# Fitting a Nanobody to an Lrp/AsnC-Family Regulator

A surface that mixes hydrocarbon with charge poses a chemical problem. Its nonpolar groups favor being covered, but covering them can also strip water from nearby charges, which then need partners of their own. The site considered here is such a surface, with leucine, alanine, valine and proline lying among acidic and basic residues. It belongs to a transcriptional regulator from Actinomycetota, probably of the Lrp/AsnC family, and the sequence may represent just one domain. The binder is a 115-residue nanobody.

Target: MQRLIETEVMQIVAVTDPIQLGFARQALIGIRATGDTTKLAQQLAAIPAIDYVVLTAGTFDVIAELVCKDDGDLLDLLNLEIRALPGVLSTETLVYLKLVKQQYNWGVK

Starting nanobody: QVQLQESGGGLVQAGGSLRLSCAASGSSVSDYTMTWYRQAPGKQREWVATMDKDGNLFYASSVEGRFTLSRDNAKNTVYLQMNSLKPEDTAVYYCNLRDKWNSYWGQGTQVTVSS

The predicted pose of the binder on its target:
Amino acid sequence: MQRLIETEVMQIVAVTDPIQLGFARQALIGIRATGDTTKLAQQLAAIPAIDYVVLTAGTFDVIAELVCKDDGDLLDLLNLEIRALPGVLSTETLVYLKLVKQQYNWGVK
Amino acid sequence: QVQLQESGGGLVQAGGSLRLSCAASGSSVSDYTMTWYRQAPGKQREWVATMDKDGNLFYASSVEGRFTLSRDNAKNTVYLQMNSLKPEDTAVYYCNLRDKWNSYWGQGTQVTVSS
């Protein structure tokens, strides 16, 4: 285990439920956008509260997942950080209520 | 507690330059992603430029080539150098420091560019 990490063959990644760690909100943000969505996705990925950014085809052009402390923090992230980015036409917010299942493949652990 | 103070705003003629400063206390600026935003009267707040923790720089297309971010860790201050200013750059400019858990905002500094 330790030798594999030291040689950079393997990384150990902890997977946690943010609500159990004391965060009150986790949400998926569906984003409809104009222009080049690759640049928008890179800008979203630079926001530290955003853990996950995906370019999609369908109703949304970009999907982002975030964590935050409370409703005020969520409002500020949406209004001041996400919707401030050029090309964002609309956001739809899916606030997580309960994590029912979370599973990762064997190669990660 | 981290506190931010913006300064360096003012009135300037089109084509002129200003340097905005964002001075932090209570923590090191190098531990955060730093972003400048601006808001003109009656408009939505607009992203201007970002320096992430790794030092990567990102600029809105409307300011790229004219604005430059920099950081002085000894003074615990982040700068926005604004050159070739246009009347469209008139706004209150806000500094934001953010990590995964926390977001800190200054009170803003007014920039007014006359034609």

Residues are numbered sequentially along each chain, without an antibody numbering scheme. All structures, and all verdicts on whether binding rises, falls or holds, come from computation rather than measurement.

In the starting model, the nanobody's framework forms a broad nonpolar face. Its Y37, R45 and W105 meet target L80, while its W47 rests against target Q43, A84, L85 and P86 and makes a backbone-to-backbone hydrogen bond with A84. The binder's third variable loop, CDR3, reaches toward several target charges. Each mutant below is made from, and compared with, the best design up to that point, called the template.

## CDR3 near target D51 and K69

The predicted effect of K100L is to weaken binding. In the template, the binder's K100 forms a salt bridge with D51, on a target strand. Leucine is shorter and uncharged, and the mutant cannot be placed reliably on the target. The likely cost is an aspartate left without its partner.

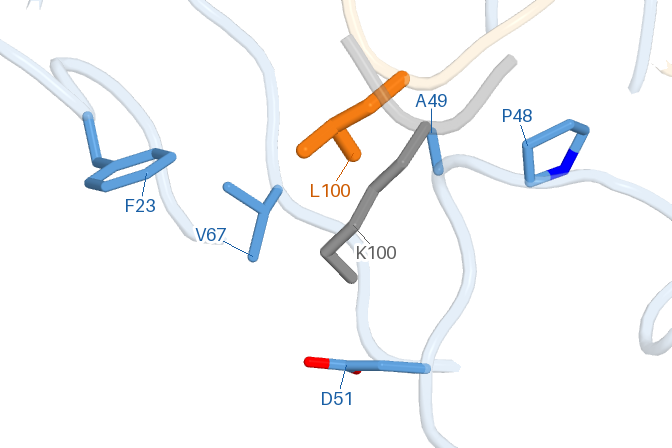
K100L near target P48, D51 and V67, with the old side chain gray, the new one orange and target residues blue. Only one of the repeated predictions is pictured each time, with dashes for its possible hydrogen bonds; a bond that most other predictions lack is treated as absent in the text.

Under K100I, predicted binding is worse. Isoleucine branches closer to the backbone than leucine but is equally unable to pair with target D51, and the binding geometry is again uncertain. Two hydrocarbon shapes give the same result, which points toward the missing charge. The starting design remains the template.

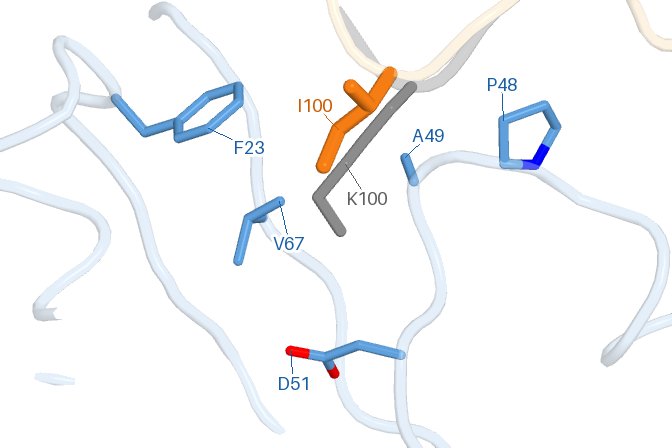
K100I, shown with target F23, P48, D51 and V67.

Y59L+N96T+N102G, when placed in the template, shifts predicted binding unfavorably. The binder's Y59, in CDR2, has no persistent contact, while its N96 and N102, in CDR3, only graze target E81 and K69, respectively. The mutant has no well-defined placement. Glycine may loosen the loop, but these faint contacts do not explain the decline, and no single swap can be blamed.

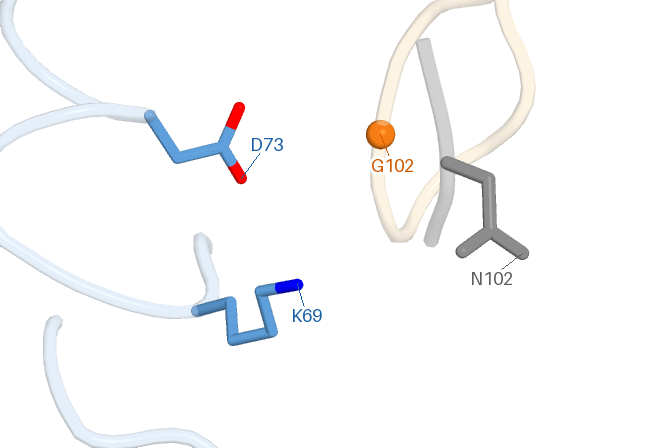
The N102G swap beside target K69 and D73.

## CDR3 along the helix bearing target E81

The binder next receives R98F+D99E, and the predicted outcome is a decline. Its R98 lies against target P48, L77 and E81 and forms salt bridges with D73 and E81, whereas its D99 only brushes P48. Phenylalanine offers nonpolar surface but no charge, and glutamate lengthens an acid near an already acidic patch. Either could contribute, and the model settles on no dependable arrangement.

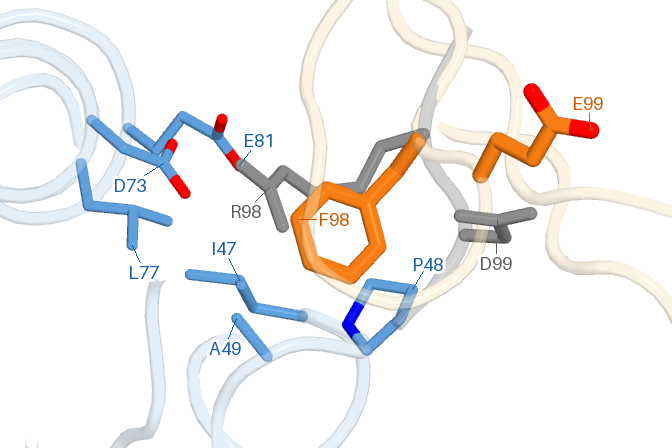
R98F+D99E superimposed on the template's pose, with target P48, D73, L77 and E81.

R98H, applied alone, is expected to yield a much looser binder. Histidine is shorter than arginine and mostly neutral at physiological pH, so it is poorly equipped to bridge to target D73 and E81. Its ring may also fit badly where a flexible chain lies in the template, although the mutant's position is too uncertain to show this.

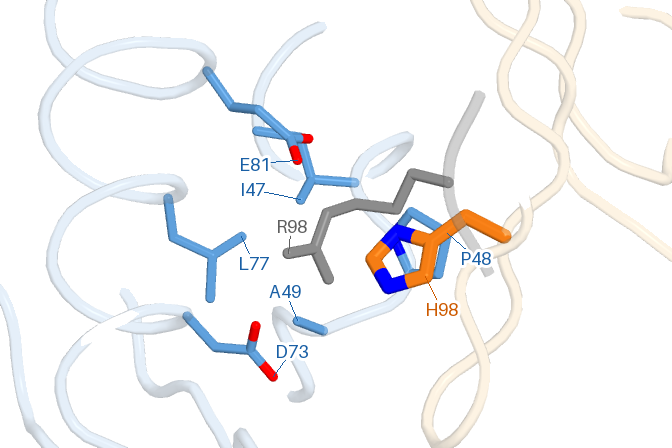
R98H among target P48, D73, L77 and E81.

What R98V does to modelled binding is weaken it greatly. Valine has neither the reach to span target P48 and L77 nor a charge for the nearby acids, and no credible complex emerges. Branching next to the backbone might also disturb the loop. The template keeps its arginine.

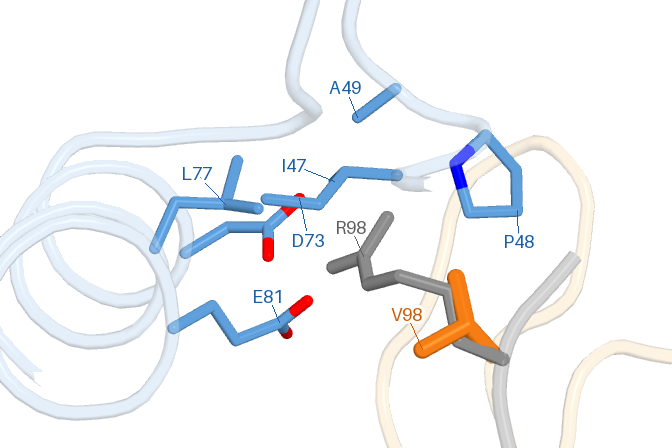
R98V overlaid on the template's pose, near target P48, L77 and E81.

With S103I, binding is computed to be worse. The binder's S103, in CDR3, makes only glancing contact with target E81, yet replacing it leaves the docking unresolved. A small hydroxyl group is comfortable beside a carboxylate, whereas a branched hydrocarbon may crowd it or shield it from water.

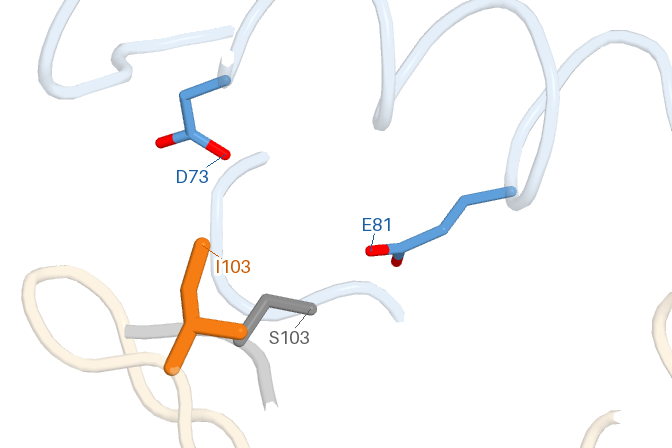
S103I beside target D73 and E81.

## The CDR3 tip and its flanks

D99R+W101I, introduced into the template, moves predicted binding in an unfavorable direction. One swap reverses the binder's charge at the fringe of target P48. The other removes the tryptophan ring that rests on target F23. With both changes present and no trustworthy structure, the effect of charge cannot be separated from that of shape.

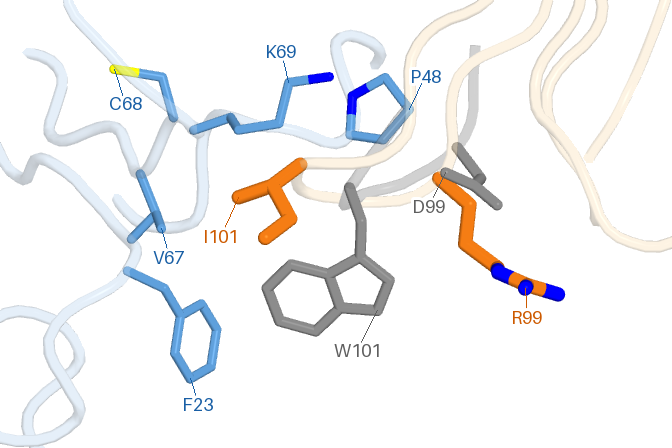
D99R+W101I, with target F23, P48, V67 and K69.

Another pair of swaps is made, N56K+W101L, and the predicted outcome is an improvement. Binder position 56, in CDR2, has no lasting target contact as either asparagine or lysine. At binder position 101, tryptophan's contact with target F23 gives way to leucine's contacts with the strand residues V67 and C68. A compact aliphatic group plausibly nestles against this strand more easily than a broad ring, although an indirect contribution from K56 cannot be excluded. This mutant becomes the template.

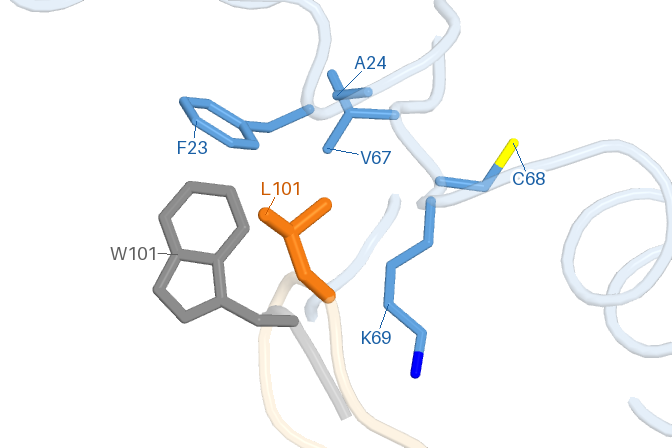
W101L among target F23, V67, C68 and K69.

R98S, applied to the new template, yields a binder predicted to be about equivalent. Serine keeps the contact with target P48 but gives up the contact with L77 and the salt bridges to D73 and E81. The contacts do not explain why so large a loss costs so little. Those salt bridges are evidently dispensable in this setting, so the earlier declines at position 98 may reflect poor fit as well as lost charge. The template retains R98.

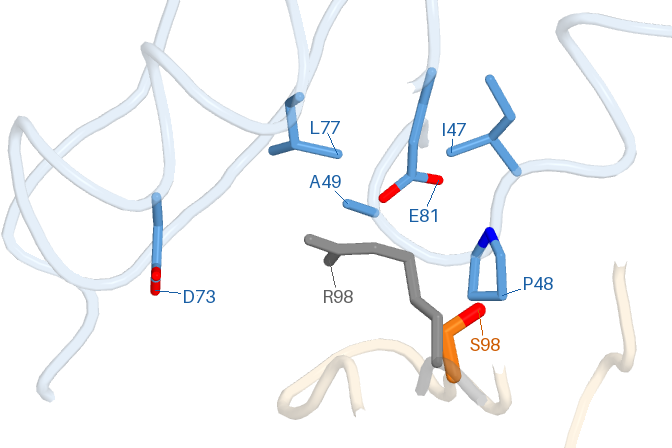
R98S, shown with target P48, D73, L77 and E81.

The predicted effect of M34S+K100R+N102D is to strengthen binding. Binder position 34, in CDR1, makes no consistent target contact before or after. Arginine at 100 preserves the salt bridge to target D51 and the contact with V67 that lysine makes in the current template. Aspartate at 102 turns a faint contact with target K69 into a salt bridge, and the binder's L101 also gains contact with target F23. The new charge pair is an attractive explanation, but the swaps are not tested separately. All three enter the template.

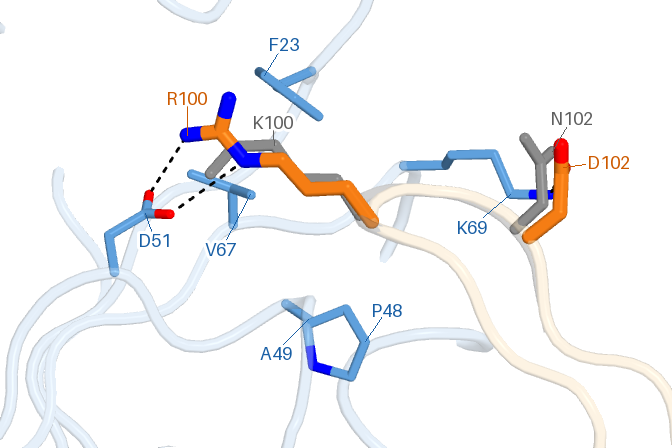
K100R and N102D, with target F23, D51, V67 and K69.

Under D99M+R100N, predicted binding is far worse. Methionine replaces an acid at the margin of target P48, while asparagine removes the long, positive side chain that pairs with target D51 and lies along V67. No stable placement is found. The result agrees with the earlier losses of charge at binder position 100, though methionine may share responsibility.

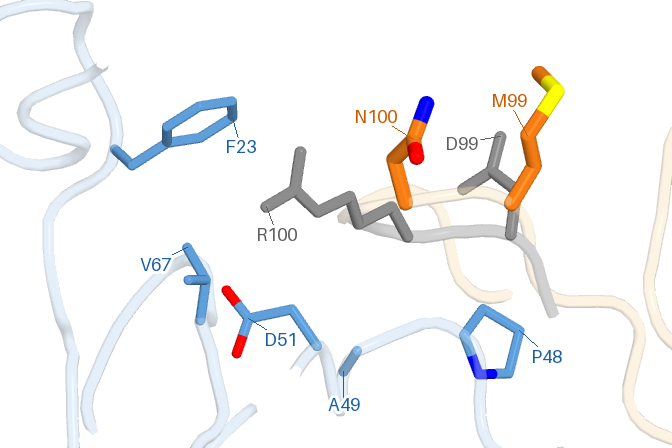
D99M+R100N near target P48, D51 and V67.

R98I+D99Y+D102E, when placed in the template, shifts computed binding sharply for the worse. Isoleucine cannot maintain the binder's salt bridge to target E81, and tyrosine adds bulk near target P48. Glutamate keeps the charge that faces target K69 but carries it one carbon farther out. The resulting complex is too ill-defined to reveal which change matters most.

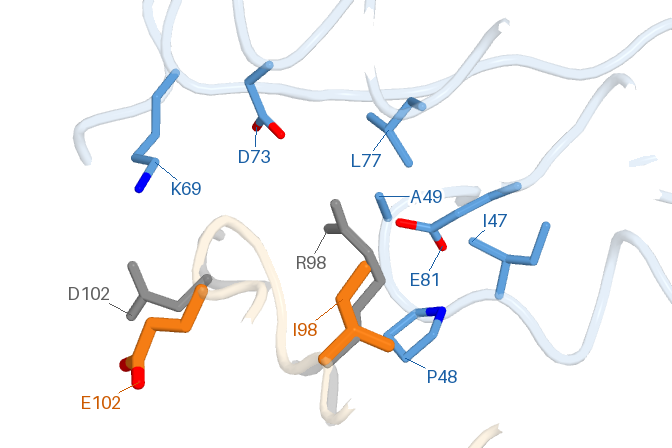
R98I and D102E superimposed on the template's pose, with target P48, K69 and E81.

A single swap follows, S103F, and the predicted outcome is a steep decline. A large ring replaces the serine that skims target E81, and the mutant lacks a convincing binding mode. Together with S103I, this suggests that bulky nonpolar groups do not suit the position. A residue with little direct contact can still be hard to replace.

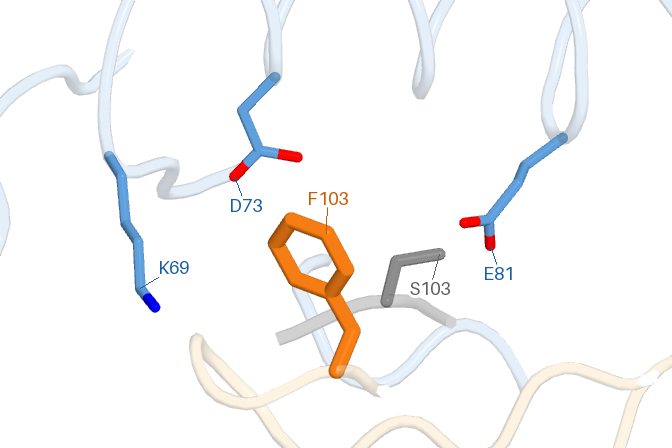
S103F near target K69, D73 and E81.

## CDR1 and CDR2 around target A46 and P48

T33S+R98M+D99E is expected to yield a far looser binder. All three binder positions border target P48. Serine removes a methyl group from T33 in CDR1, methionine keeps much of arginine's length without its charge for target E81, and glutamate extends the acid at 99. The complex becomes unreliable, perhaps because the fit around the proline is altered from several sides at once.

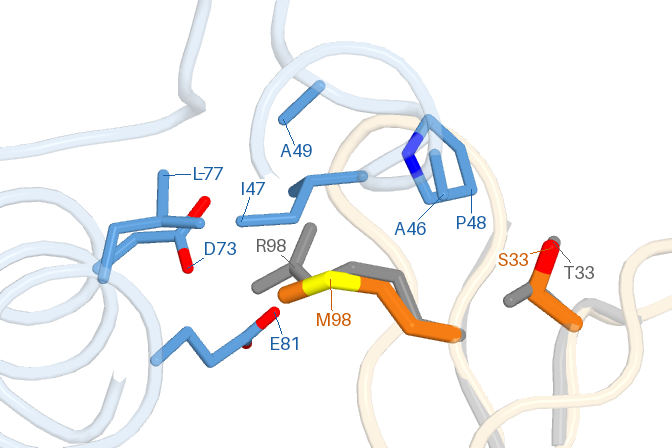
T33S and R98M overlaid on the template's pose, with target A46, P48 and E81.

What T33M does to predicted binding is weaken it. Methionine keeps the contact with target P48 and extends to I47, and the binder's D52 now meets target A46. The framework contacts change too. Binder Y37 gains contact with target L80, including a hydrogen bond to its backbone, but leaves E81 and A84, while binder W47 loses its backbone hydrogen bond to target A84. The longer side chain appears to nudge the nanobody out of register, giving up more than it gains.

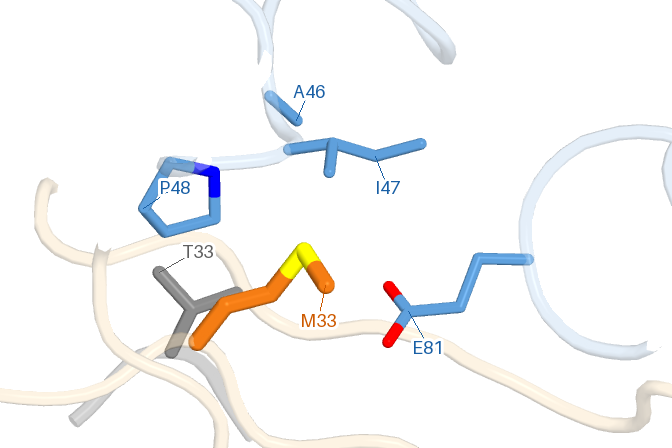
T33M beside target A46, I47, P48 and E81.

Under F58L, predicted binding is better. The binder's F58, in CDR2, presses against A46 on a target helix, whereas leucine only lightly touches Q42, Q43 and A46. A smaller side chain may let the neighboring surfaces settle together, but the contacts alone do not account for the gain. Because the swap is made by itself, the improvement can be assigned to it, and L58 joins the template.

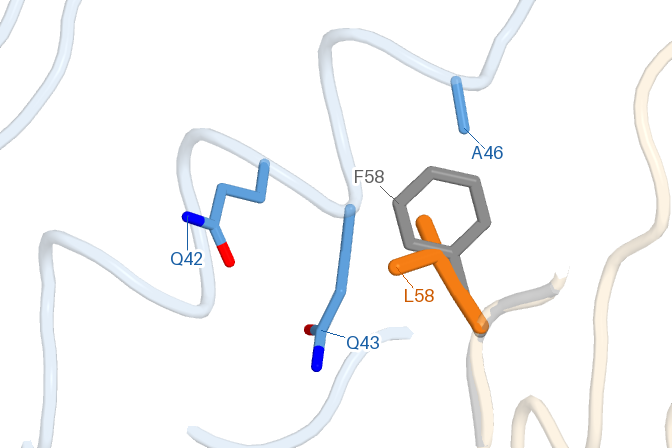
F58L alongside target Q42, Q43 and A46.

## CDR3 between target C68 and E81

L101P, placed in this template, shifts modelled binding very unfavorably. The binder's L101 now lies against target C68 and K69. Proline shortens that nonpolar reach, removes a backbone NH and restricts the loop between the charged residues R100 and D102. The mutant's placement is uncertain, and a distorted loop is a reasonable inference.

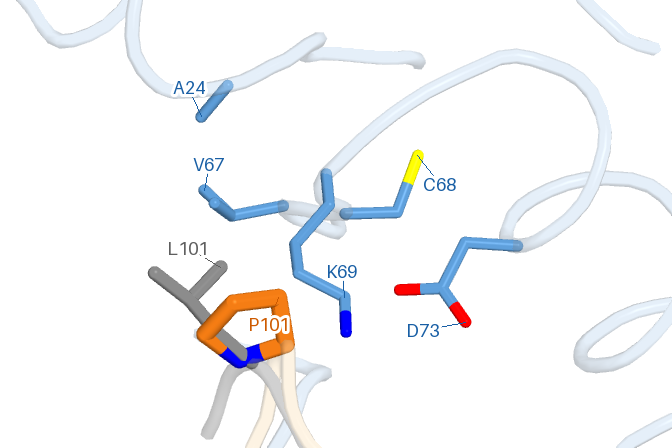
L101P superimposed on the template's pose, with target V67, C68 and K69.

The swap R98N is made, and the predicted outcome is a large decline. Asparagine still touches target P48, but it loses L77 and offers E81 a hydrogen bond in place of a salt bridge. Elsewhere, binder R100 leaves target V67, binder L101 leaves target K69, and binder S61 loses a hydrogen bond to target K39. Since serine is tolerated at 98 in an earlier template, lost charge is an incomplete explanation, and the wider rearrangement may matter more.

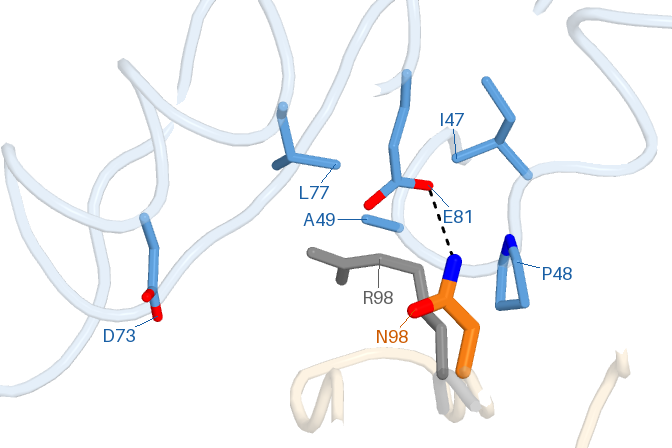
R98N among target P48, D73, L77 and E81.

## The interface as a whole

The best design overall carries M34S+N56K+F58L+K100R+W101L+N102D. It is predicted to bind far better than the starting nanobody, and its interface is modelled with confidence.

Final nanobody: QVQLQESGGGLVQAGGSLRLSCAASGSSVSDYTSTWYRQAPGKQREWVATMDKDGKLLYASSVEGRFTLSRDNAKNTVYLQMNSLKPEDTAVYYCNLRDRLDSYWGQGTQVTVSS

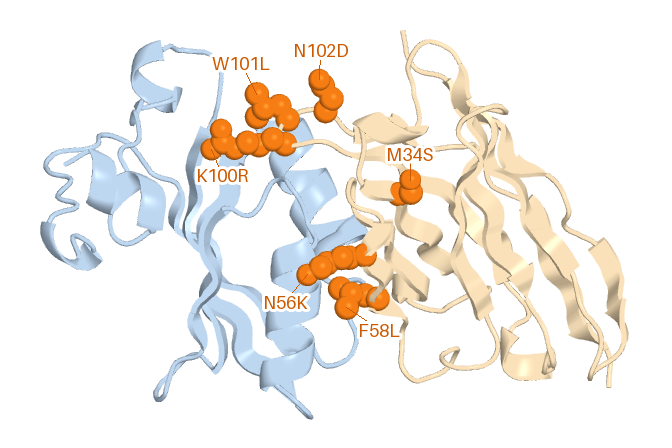
The final complex, with the target pale blue, the binder pale orange and side chains that differ from the start shown as orange spheres.

The predictions favor a nonpolar framework face joined to a CDR3 that complements the target's charges. Binder Y37, R45, W47 and W105 cover the region around target L80, E81 and A84, with W47 hydrogen-bonded through its backbone and S61 reaching target K39. None of these binder residues is varied, so their importance is inferred from the models.

In CDR3, the favored pattern is a long cation at 100 for target D51, leucine at 101 against target C68 and K69, and aspartate at 102 to pair with K69. Arginine is the best-supported choice at 98, where it spans target P48, L77 and E81, although serine matches it in one template. Toward the edges, modest side chains are preferred: threonine at 33, leucine at 58 and serine at 103.

The predictions argue against uncharged residues at binder position 100, proline at 101, bulky hydrophobes at 103, methionine at 33, and histidine, valine or asparagine at 98. Every mutant that alters D99 also fares worse, though always alongside other swaps. Added contact appears useful on this target only when the rest of the interface stays in place.